User: The target is an anti-sigma factor antagonist from Streptomyces. What does its site offer an antibody Fv?

Target sequence: MLPNRFDLVVSAQPDVTVVTVTGELDMTTCPYVTRATDDLTLKGQILALDLSALTYMDSSGLNVLLTLRNRAHAEDGVLHLCGVPRQALRVLDLTGTRNLFTLRPCLTP

Starting Fv: VH: EVQLVQSGAEVKKPGSSVKVSCKASGYTFTDYEIHWVRQAPGQGLEWIGEIDPETGRKNYNQKFKDRATLTVDKSTSTAYMELSSLRSEDTAVYYCARTGDKDDYYFGFDIWGQGTLVTVSS VL: DIQMTQSPSSVSASVGDRVTITCKASQGINDNLAWYQQKPGKSPKLLIYAGNNLQSGVPSRFSDSGSGTDFTLTISSLQPEDFATYFCQQMLYLPFTFGGGTKVEIK

Structure prediction before any mutation:
Amino acid sequence: MLPNRFDLVVSAQPDVTVVTVTGELDMTTCPYVTRATDDLTLKGQILALDLSALTYMDSSGLNVLLTLRNRAHAEDGVLHLCGVPRQALRVLDLTGTRNLFTLRPCLTP
Amino acid sequence: EVQLVQSGAEVKKPGSSVKVSCKASGYTFTDYEIHWVRQAPGQGLEWIGEIDPETGRKNYNQKFKDRATLTVDKSTSTAYMELSSLRSEDTAVYYCARTGDKDDYYFGFDIWGQGTLVTVSS
Amino acid sequence: DIQMTQSPSSVSASVGDRVTITCKASQGINDNLAWYQQKPGKSPKLLIYAGNNLQSGVPSRFSDSGSGTDFTLTISSLQPEDFATYFCQQMLYLPFTFGGGTKVEIK
């Protein structure tokens, strides 16, 4: 069994699109997040990244989150980070970016 | 002083509605989400829902989604919870509460209103 | 919905005792748990949030340990003002859910 399995699930709802990320968010996995979100129309929508099953995030992961935040704001949408685990919160704190994000509890599946 | 002050106790008949108010003071009302929680006699705490006073975004516990309505009035810094089609099992103390910051993970409910007893009896 | 199972339902203790209260979640909630104290006729008061973060003004005799599904509130040396009911709450998933409470009584 592979020690660090990455998975990504997209669930579209009327007012919110939930993207659930499992595993590590790094340089090799970030393109999957970008691909899953490229075709979404964010105007008037909430894009919710469910990070509760995230096991690790580095600076590449943070860059994807910042890019999605900036895109959401530019398109008059909103990015929510849901269930952010302790290691990822530490990355946000150490980089001074925590206050740039809206941190929320997870919606039930 | 940061506080949430709720409207007074209510006695209601089954089938009617109740609207409980929660007035915030001592902080910027739109910076914090308002949550509603109830506590029936001899029972635990039950989350009803939340509202973001800045945007009006709401989430309801599925149990209450058809009967509860959360609203805010920014001009008076007041949140409201309306519960319709009341039954005897809705007899409870209803609390409003504030989270630590609407834009940060939940710090817990750091400020609570004093509670509003709603009694439903015929 | 995530079920929160709290035990014991009550405990009799003396001033100075160490008191422990457990809370189990029906699925993983990382460290997104809060503890509240409630005295009769009063609203709940936040003690601890999001892991082992002590709310401002709460004495250091209160602590939390655990993560995932199993959590413990400890009062290291019980004081007269600590006789109350204690609730846990999970804060990872909506709807938020609470434990059934633990009443700490004087022996």

Model: The site spans helices (Arg86, Leu89, Arg98), strands (Ile46, Asp50, Thr102 to Arg104) and loops (Ser52, Gly83, Val84, Pro105 to Thr108). Binder residues are marked HC or LC for heavy or light chain, and unmarked residues are the target's. Numbering is sequential along each chain.

At the start, HC Glu33 and HC Glu50 form salt bridges with Arg104, HC Asp104 with Arg98, and LC Asp31 with Arg86. CDR-L3 lies against Pro105 and Cys106. All structures and outcomes here, however plausible, are computed rather than measured.

User: What does LC Leu94Ile do?

Model: It comes out behind in the prediction, so the start remains the working design. Both residues at this CDR-L3 position rest on Pro105 and keep backbone hydrogen bonds to Cys106 and Thr108. LC Leu92 leaves Gly83 while LC Tyr93 gains Asp50 and Leu107, so the contacts give no clear cause.

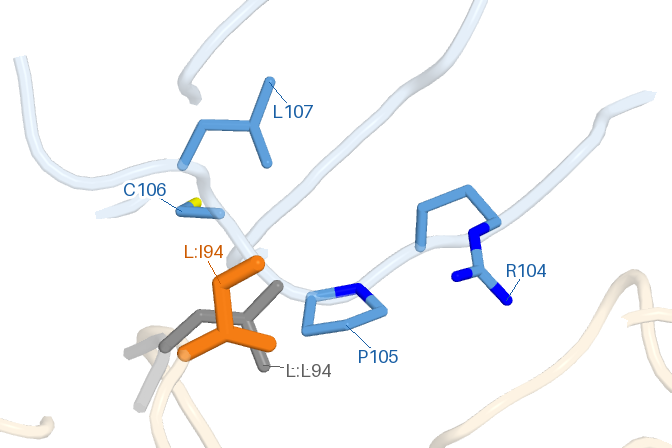
LC Leu94Ile, with the old side chain gray, the new one orange, and target residues Arg104 to Leu107 blue. Here and below, any dashes link polar atoms that lie close in one sampled model; the text follows the consensus of the predictions, so the two can differ.

User: And LC Asn32Tyr, in CDR-L1?

Model: Predicted affinity increases, and the substitution is kept. The asparagine has no lasting contact, whereas tyrosine lies against Gly83 and hydrogen-bonds to the Val84 backbone. Glycine, lacking a side chain, probably leaves room for a flat ring. LC Tyr93 also gains Asp50 and Leu107.

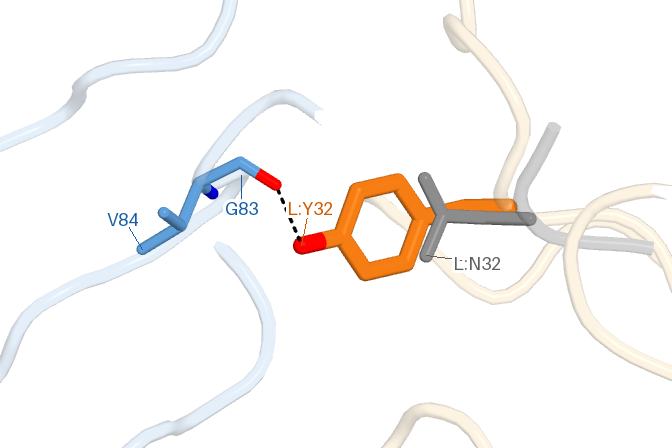
LC Asn32Tyr beside Gly83 and Val84.

User: What about LC Met91Val, in CDR-L3?

Model: It is superior by the score and joins the working design. Methionine only grazes Pro105, valine makes no stable contact, and HC Asp103 loses its hold on Thr102 and Leu103. These contacts do not explain the gain.

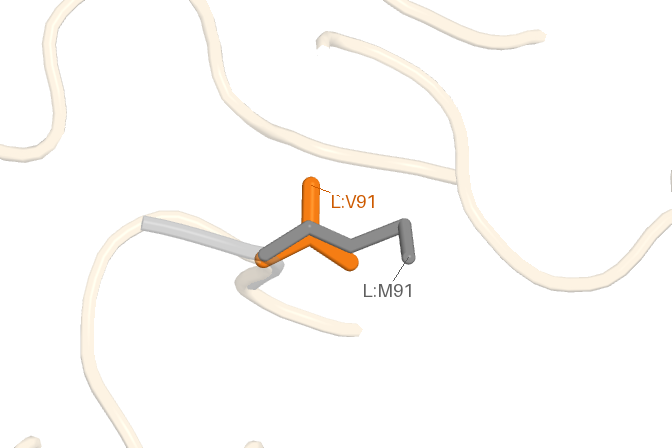
LC Met91Val, with no target residue near enough to draw.

User: How does LC Asp31Glu fare?

Model: Predicted affinity is about unchanged, so aspartate stays. Either acid in this CDR-L1 position pairs with Arg86, and the longer glutamate's added packing on that arginine brings no evident benefit.

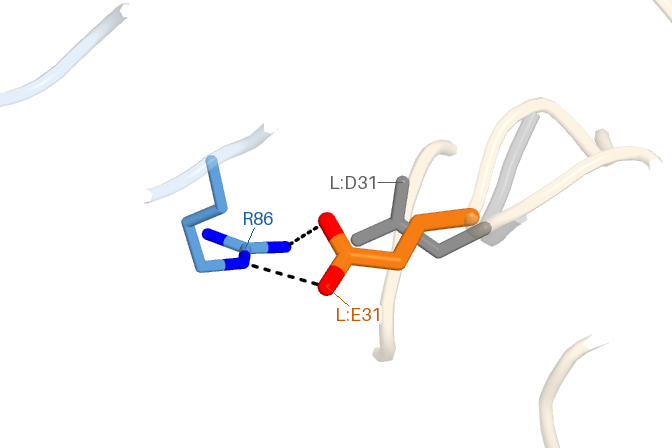
LC Asp31Glu beside Arg86.

User: What happens in CDR-H3 with HC Tyr105Thr?

Model: It is expected to hurt and is dropped. Tyrosine rests on Leu103, while the small threonine only brushes Pro105. Leaving that hydrophobic leucine without a replacement contact may be the cost.

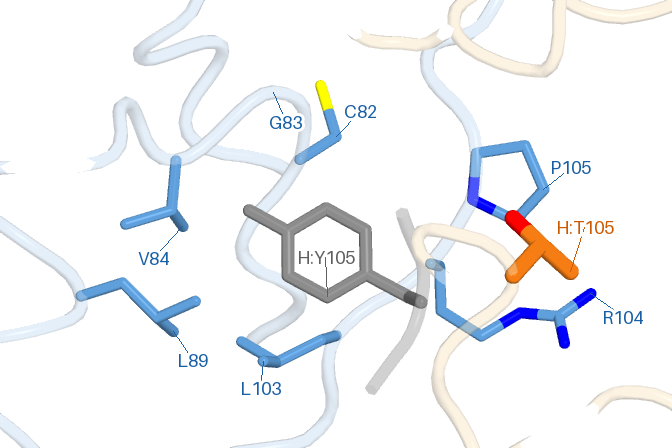
HC Tyr105Thr near Leu89, Leu103 and Pro105.

User: And HC Tyr105Trp?

Model: Predicted affinity decreases, so tyrosine stays. The larger ring keeps Leu103 and adds Gly83, Arg104 and Pro105. However, LC Tyr32 loses Gly83, and LC Tyr93 loses Asp50 and Leu107. Tryptophan seems to gain its contacts at the light chain's expense.

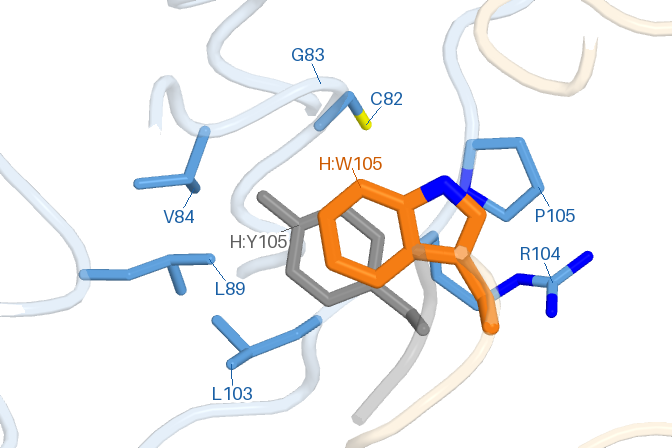
HC Tyr105Trp near Gly83, Leu103, Arg104 and Pro105.

User: What does HC Asp104Tyr do?

Model: It comes out about level in the prediction and is not kept. The salt bridge to Arg98 gives way to glancing contact with Arg98 and Leu103, which suggests the bridge is dispensable in this version of CDR-H3.

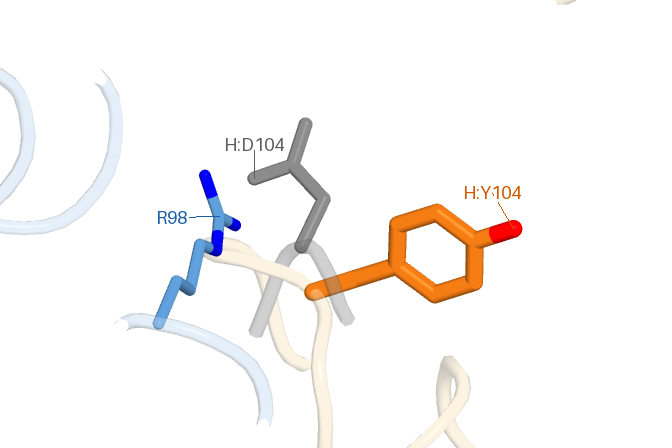
HC Asp104Tyr beside Arg98.

User: How about LC Tyr32Thr?

Model: Predicted affinity is far lower, and tyrosine is retained. Threonine appears too short to reach Gly83 or the Val84 backbone, and both contacts vanish. LC Tyr93 also loses Asp50 and Leu107, although HC Asp103 regains its backbone bond to Leu103.

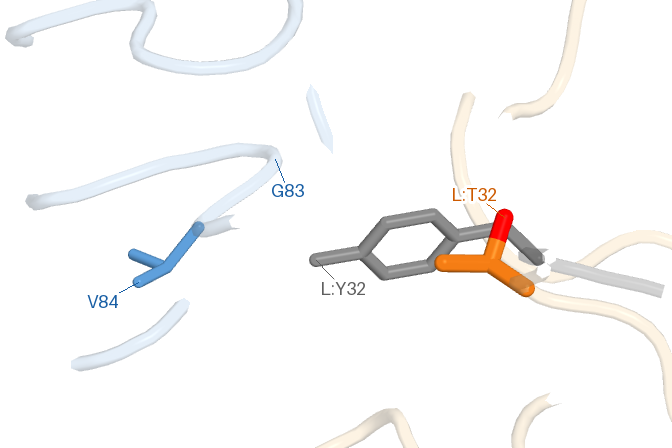
LC Tyr32Thr beside Gly83 and Val84.

User: What if one step combines HC Tyr105Leu and HC Tyr106Met?

Model: The pair comes out ahead in the prediction and enters the working design. HC Leu105 has no persistent contact, but HC Asp101 now packs against Leu103, which the old tyrosine covered. HC Met106 preserves the contact with Leu89, a suitable partner for a flexible nonpolar side chain. The loop may fit better overall, though neither substitution can be credited alone.

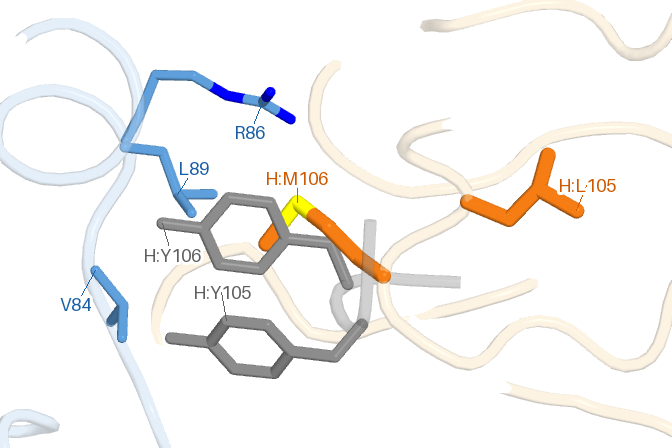
HC Tyr105Leu and HC Tyr106Met near Val84, Arg86 and Leu89, with the old binder laid onto the new pose.

User: And LC Asn53Asp with LC Phe96Val?

Model: Together they are far inferior by the score, and both are dropped. In CDR-L2, a faint contact with Arg86 disappears. In CDR-L3, valine loses the ring's contact with Pro105, and HC Phe107 also leaves Arg104 and Pro105. Lost aromatic packing around the proline is a plausible cause, but this step does not isolate it.

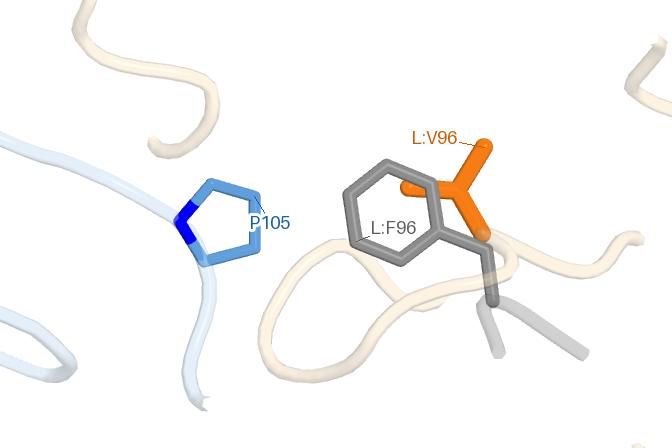
LC Phe96Val beside Pro105.

User: What about HC Asp104Leu?

Model: It is expected to make little difference, so aspartate remains. Leucine cannot form the salt bridge and only skims Arg98. HC Asp103 gains a backbone hydrogen bond to that arginine, perhaps compensating, while HC Leu105 replaces HC Met106 on Leu89.

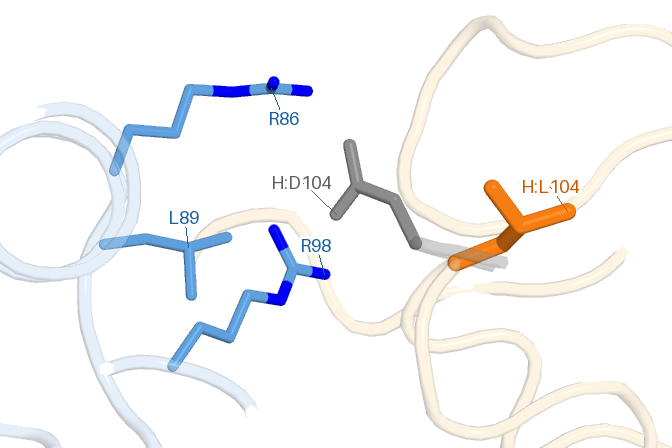
HC Asp104Leu near Arg86, Leu89 and Arg98.

User: How do LC Tyr32Asn and LC Leu92Asn fare together?

Model: Predicted affinity decreases sharply, and neither is kept. LC Asn32 loses Val84 and scarcely reaches Gly83. LC Asn92 keeps the backbone bond to Cys106 but gives up leucine's packing on Ser52. The pose also shifts, with HC Arg57 close to the likewise positive Arg104. Any of these could contribute.

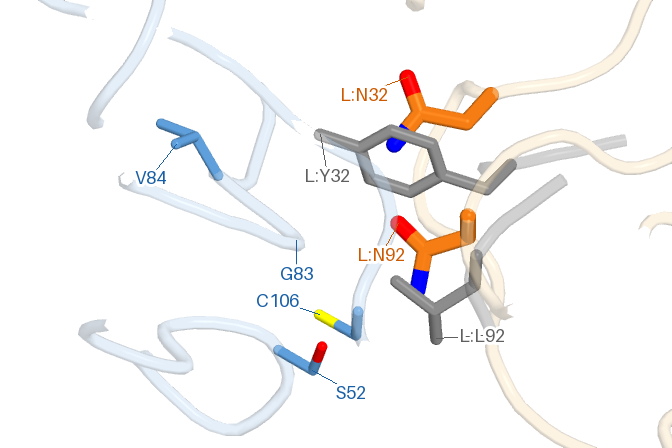
LC Tyr32Asn and LC Leu92Asn near Ser52, Gly83, Val84 and Cys106.

User: And LC Tyr32Asn with HC Arg57Val?

Model: This pair comes out behind in the prediction and is set aside. The tyrosine's contacts with Gly83 and Val84 go, as does the CDR-H2 arginine's packing on Ile46. Earlier steps suggest the missing tyrosine matters, while the valine's own effect is unresolved.

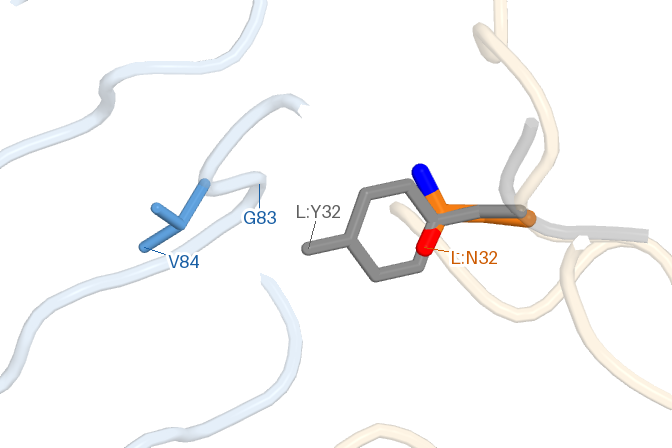
LC Tyr32Asn beside Gly83 and Val84.

User: What about HC Met106Val with LC Tyr32Ile?

Model: They are expected to hurt greatly, so the working design stands. Isoleucine still meets Gly83 but loses Val84, and it has no hydroxyl for the hydrogen bond. The shorter HC Val106 leaves Leu89, which HC Leu105 picks up. The blame cannot be divided between them.

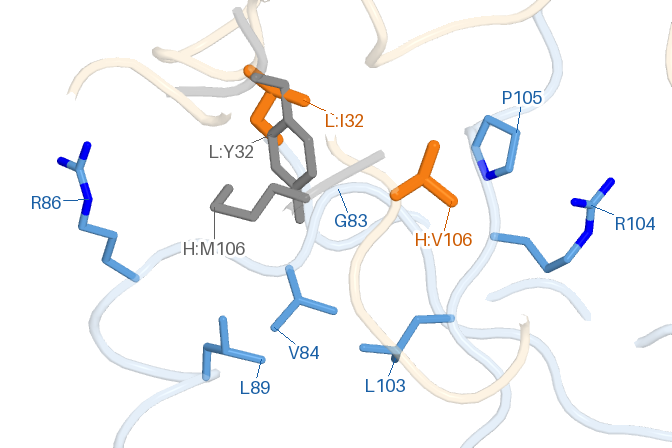
HC Met106Val and LC Tyr32Ile near Gly83, Val84, Leu89 and Leu103.

User: How about HC Met106Tyr with LC Leu94Trp?

Model: Predicted affinity is much lower, and both are discarded. Tryptophan keeps Pro105 and adds Arg104 and Leu107, but HC Tyr106 only grazes Val84 and Leu89. HC Phe107 loses Arg104, and HC Arg57 leaves Ile46 and nears Arg104's like charge. The added bulk may unsettle neighbouring contacts.

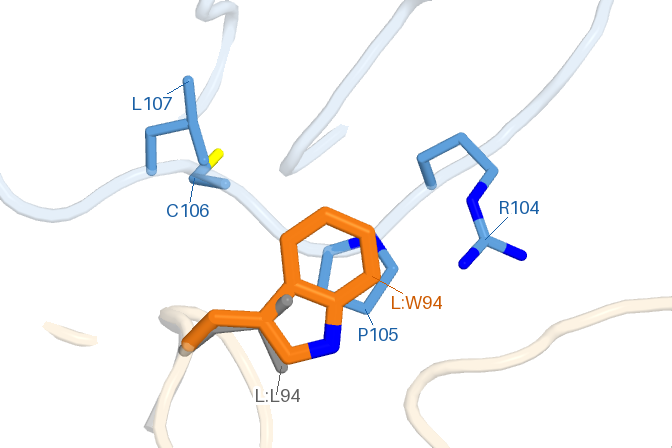
LC Leu94Trp beside Arg104, Pro105, Cys106 and Leu107.

User: What does HC Asp104Tyr do in the present working design?

Model: Here it is inferior by the score and is not kept. The Arg98 salt bridge gives way to faint contact with Leu89 and Arg98, HC Asp101 loses its packing on Leu103, and HC Met106 cedes Leu89 to HC Leu105. HC Asp104Leu shows similar changes without a penalty, so contacts alone do not explain this. Since the same tyrosine is neutral earlier, its effect seems to depend on its loop neighbours.

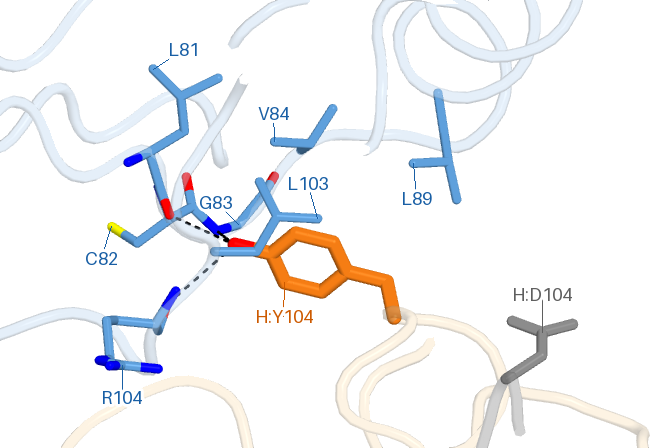
HC Asp104Tyr near Val84, Leu89 and Leu103, with the old binder laid onto the new pose.

User: Which design is best overall?

Model: The one carrying LC Asn32Tyr, LC Met91Val, HC Tyr105Leu and HC Tyr106Met. It comes out far ahead of the start in the prediction, with a confidently modelled interface.

Final sequence: VH: EVQLVQSGAEVKKPGSSVKVSCKASGYTFTDYEIHWVRQAPGQGLEWIGEIDPETGRKNYNQKFKDRATLTVDKSTSTAYMELSSLRSEDTAVYYCARTGDKDDLMFGFDIWGQGTLVTVSS VL: DIQMTQSPSSVSASVGDRVTITCKASQGINDYLAWYQQKPGKSPKLLIYAGNNLQSGVPSRFSDSGSGTDFTLTISSLQPEDFATYFCQQVLYLPFTFGGGTKVEIK

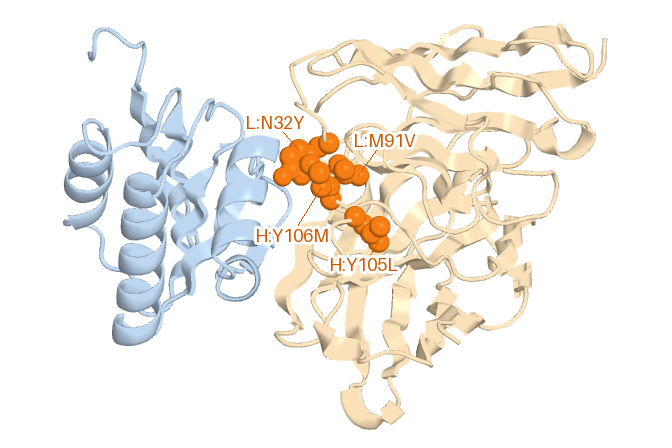
The final complex, with the target pale blue, the binder pale orange, and side chains that differ from the start as orange spheres.

User: What does this target want from a binder?

Model: The predictions most clearly favor LC Tyr32, whose ring covers Gly83 and Val84 while its hydroxyl reaches the backbone. In CDR-L3, they favor LC Val91, backbone bonds from LC Leu92 and LC Leu94 to Cys106, and nonpolar packing on Pro105 from LC Leu94 and LC Phe96. In CDR-H3, they favor HC Leu105 paired with HC Met106, the latter on Leu89.

The modelled interface also rests on positions never varied here: the acids HC Glu33 and HC Glu50 at Arg104, the HC Phe107 ring across Leu103 to Pro105, and LC Tyr93 hydrogen-bonding to Asp50 and Ser52. LC position 31 accepts either acid, and HC position 104 tolerates leucine.

The predictions argue against replacing LC Tyr32 with smaller residues, and against LC Ile94, HC Thr105, HC Trp105, or HC Tyr104 in the final loop. Shrinking LC Phe96 or enlarging LC Leu94 is suspect, though each appears only in a pair. Extra contacts from a bulky side chain are not expected to help when its neighbours lose theirs.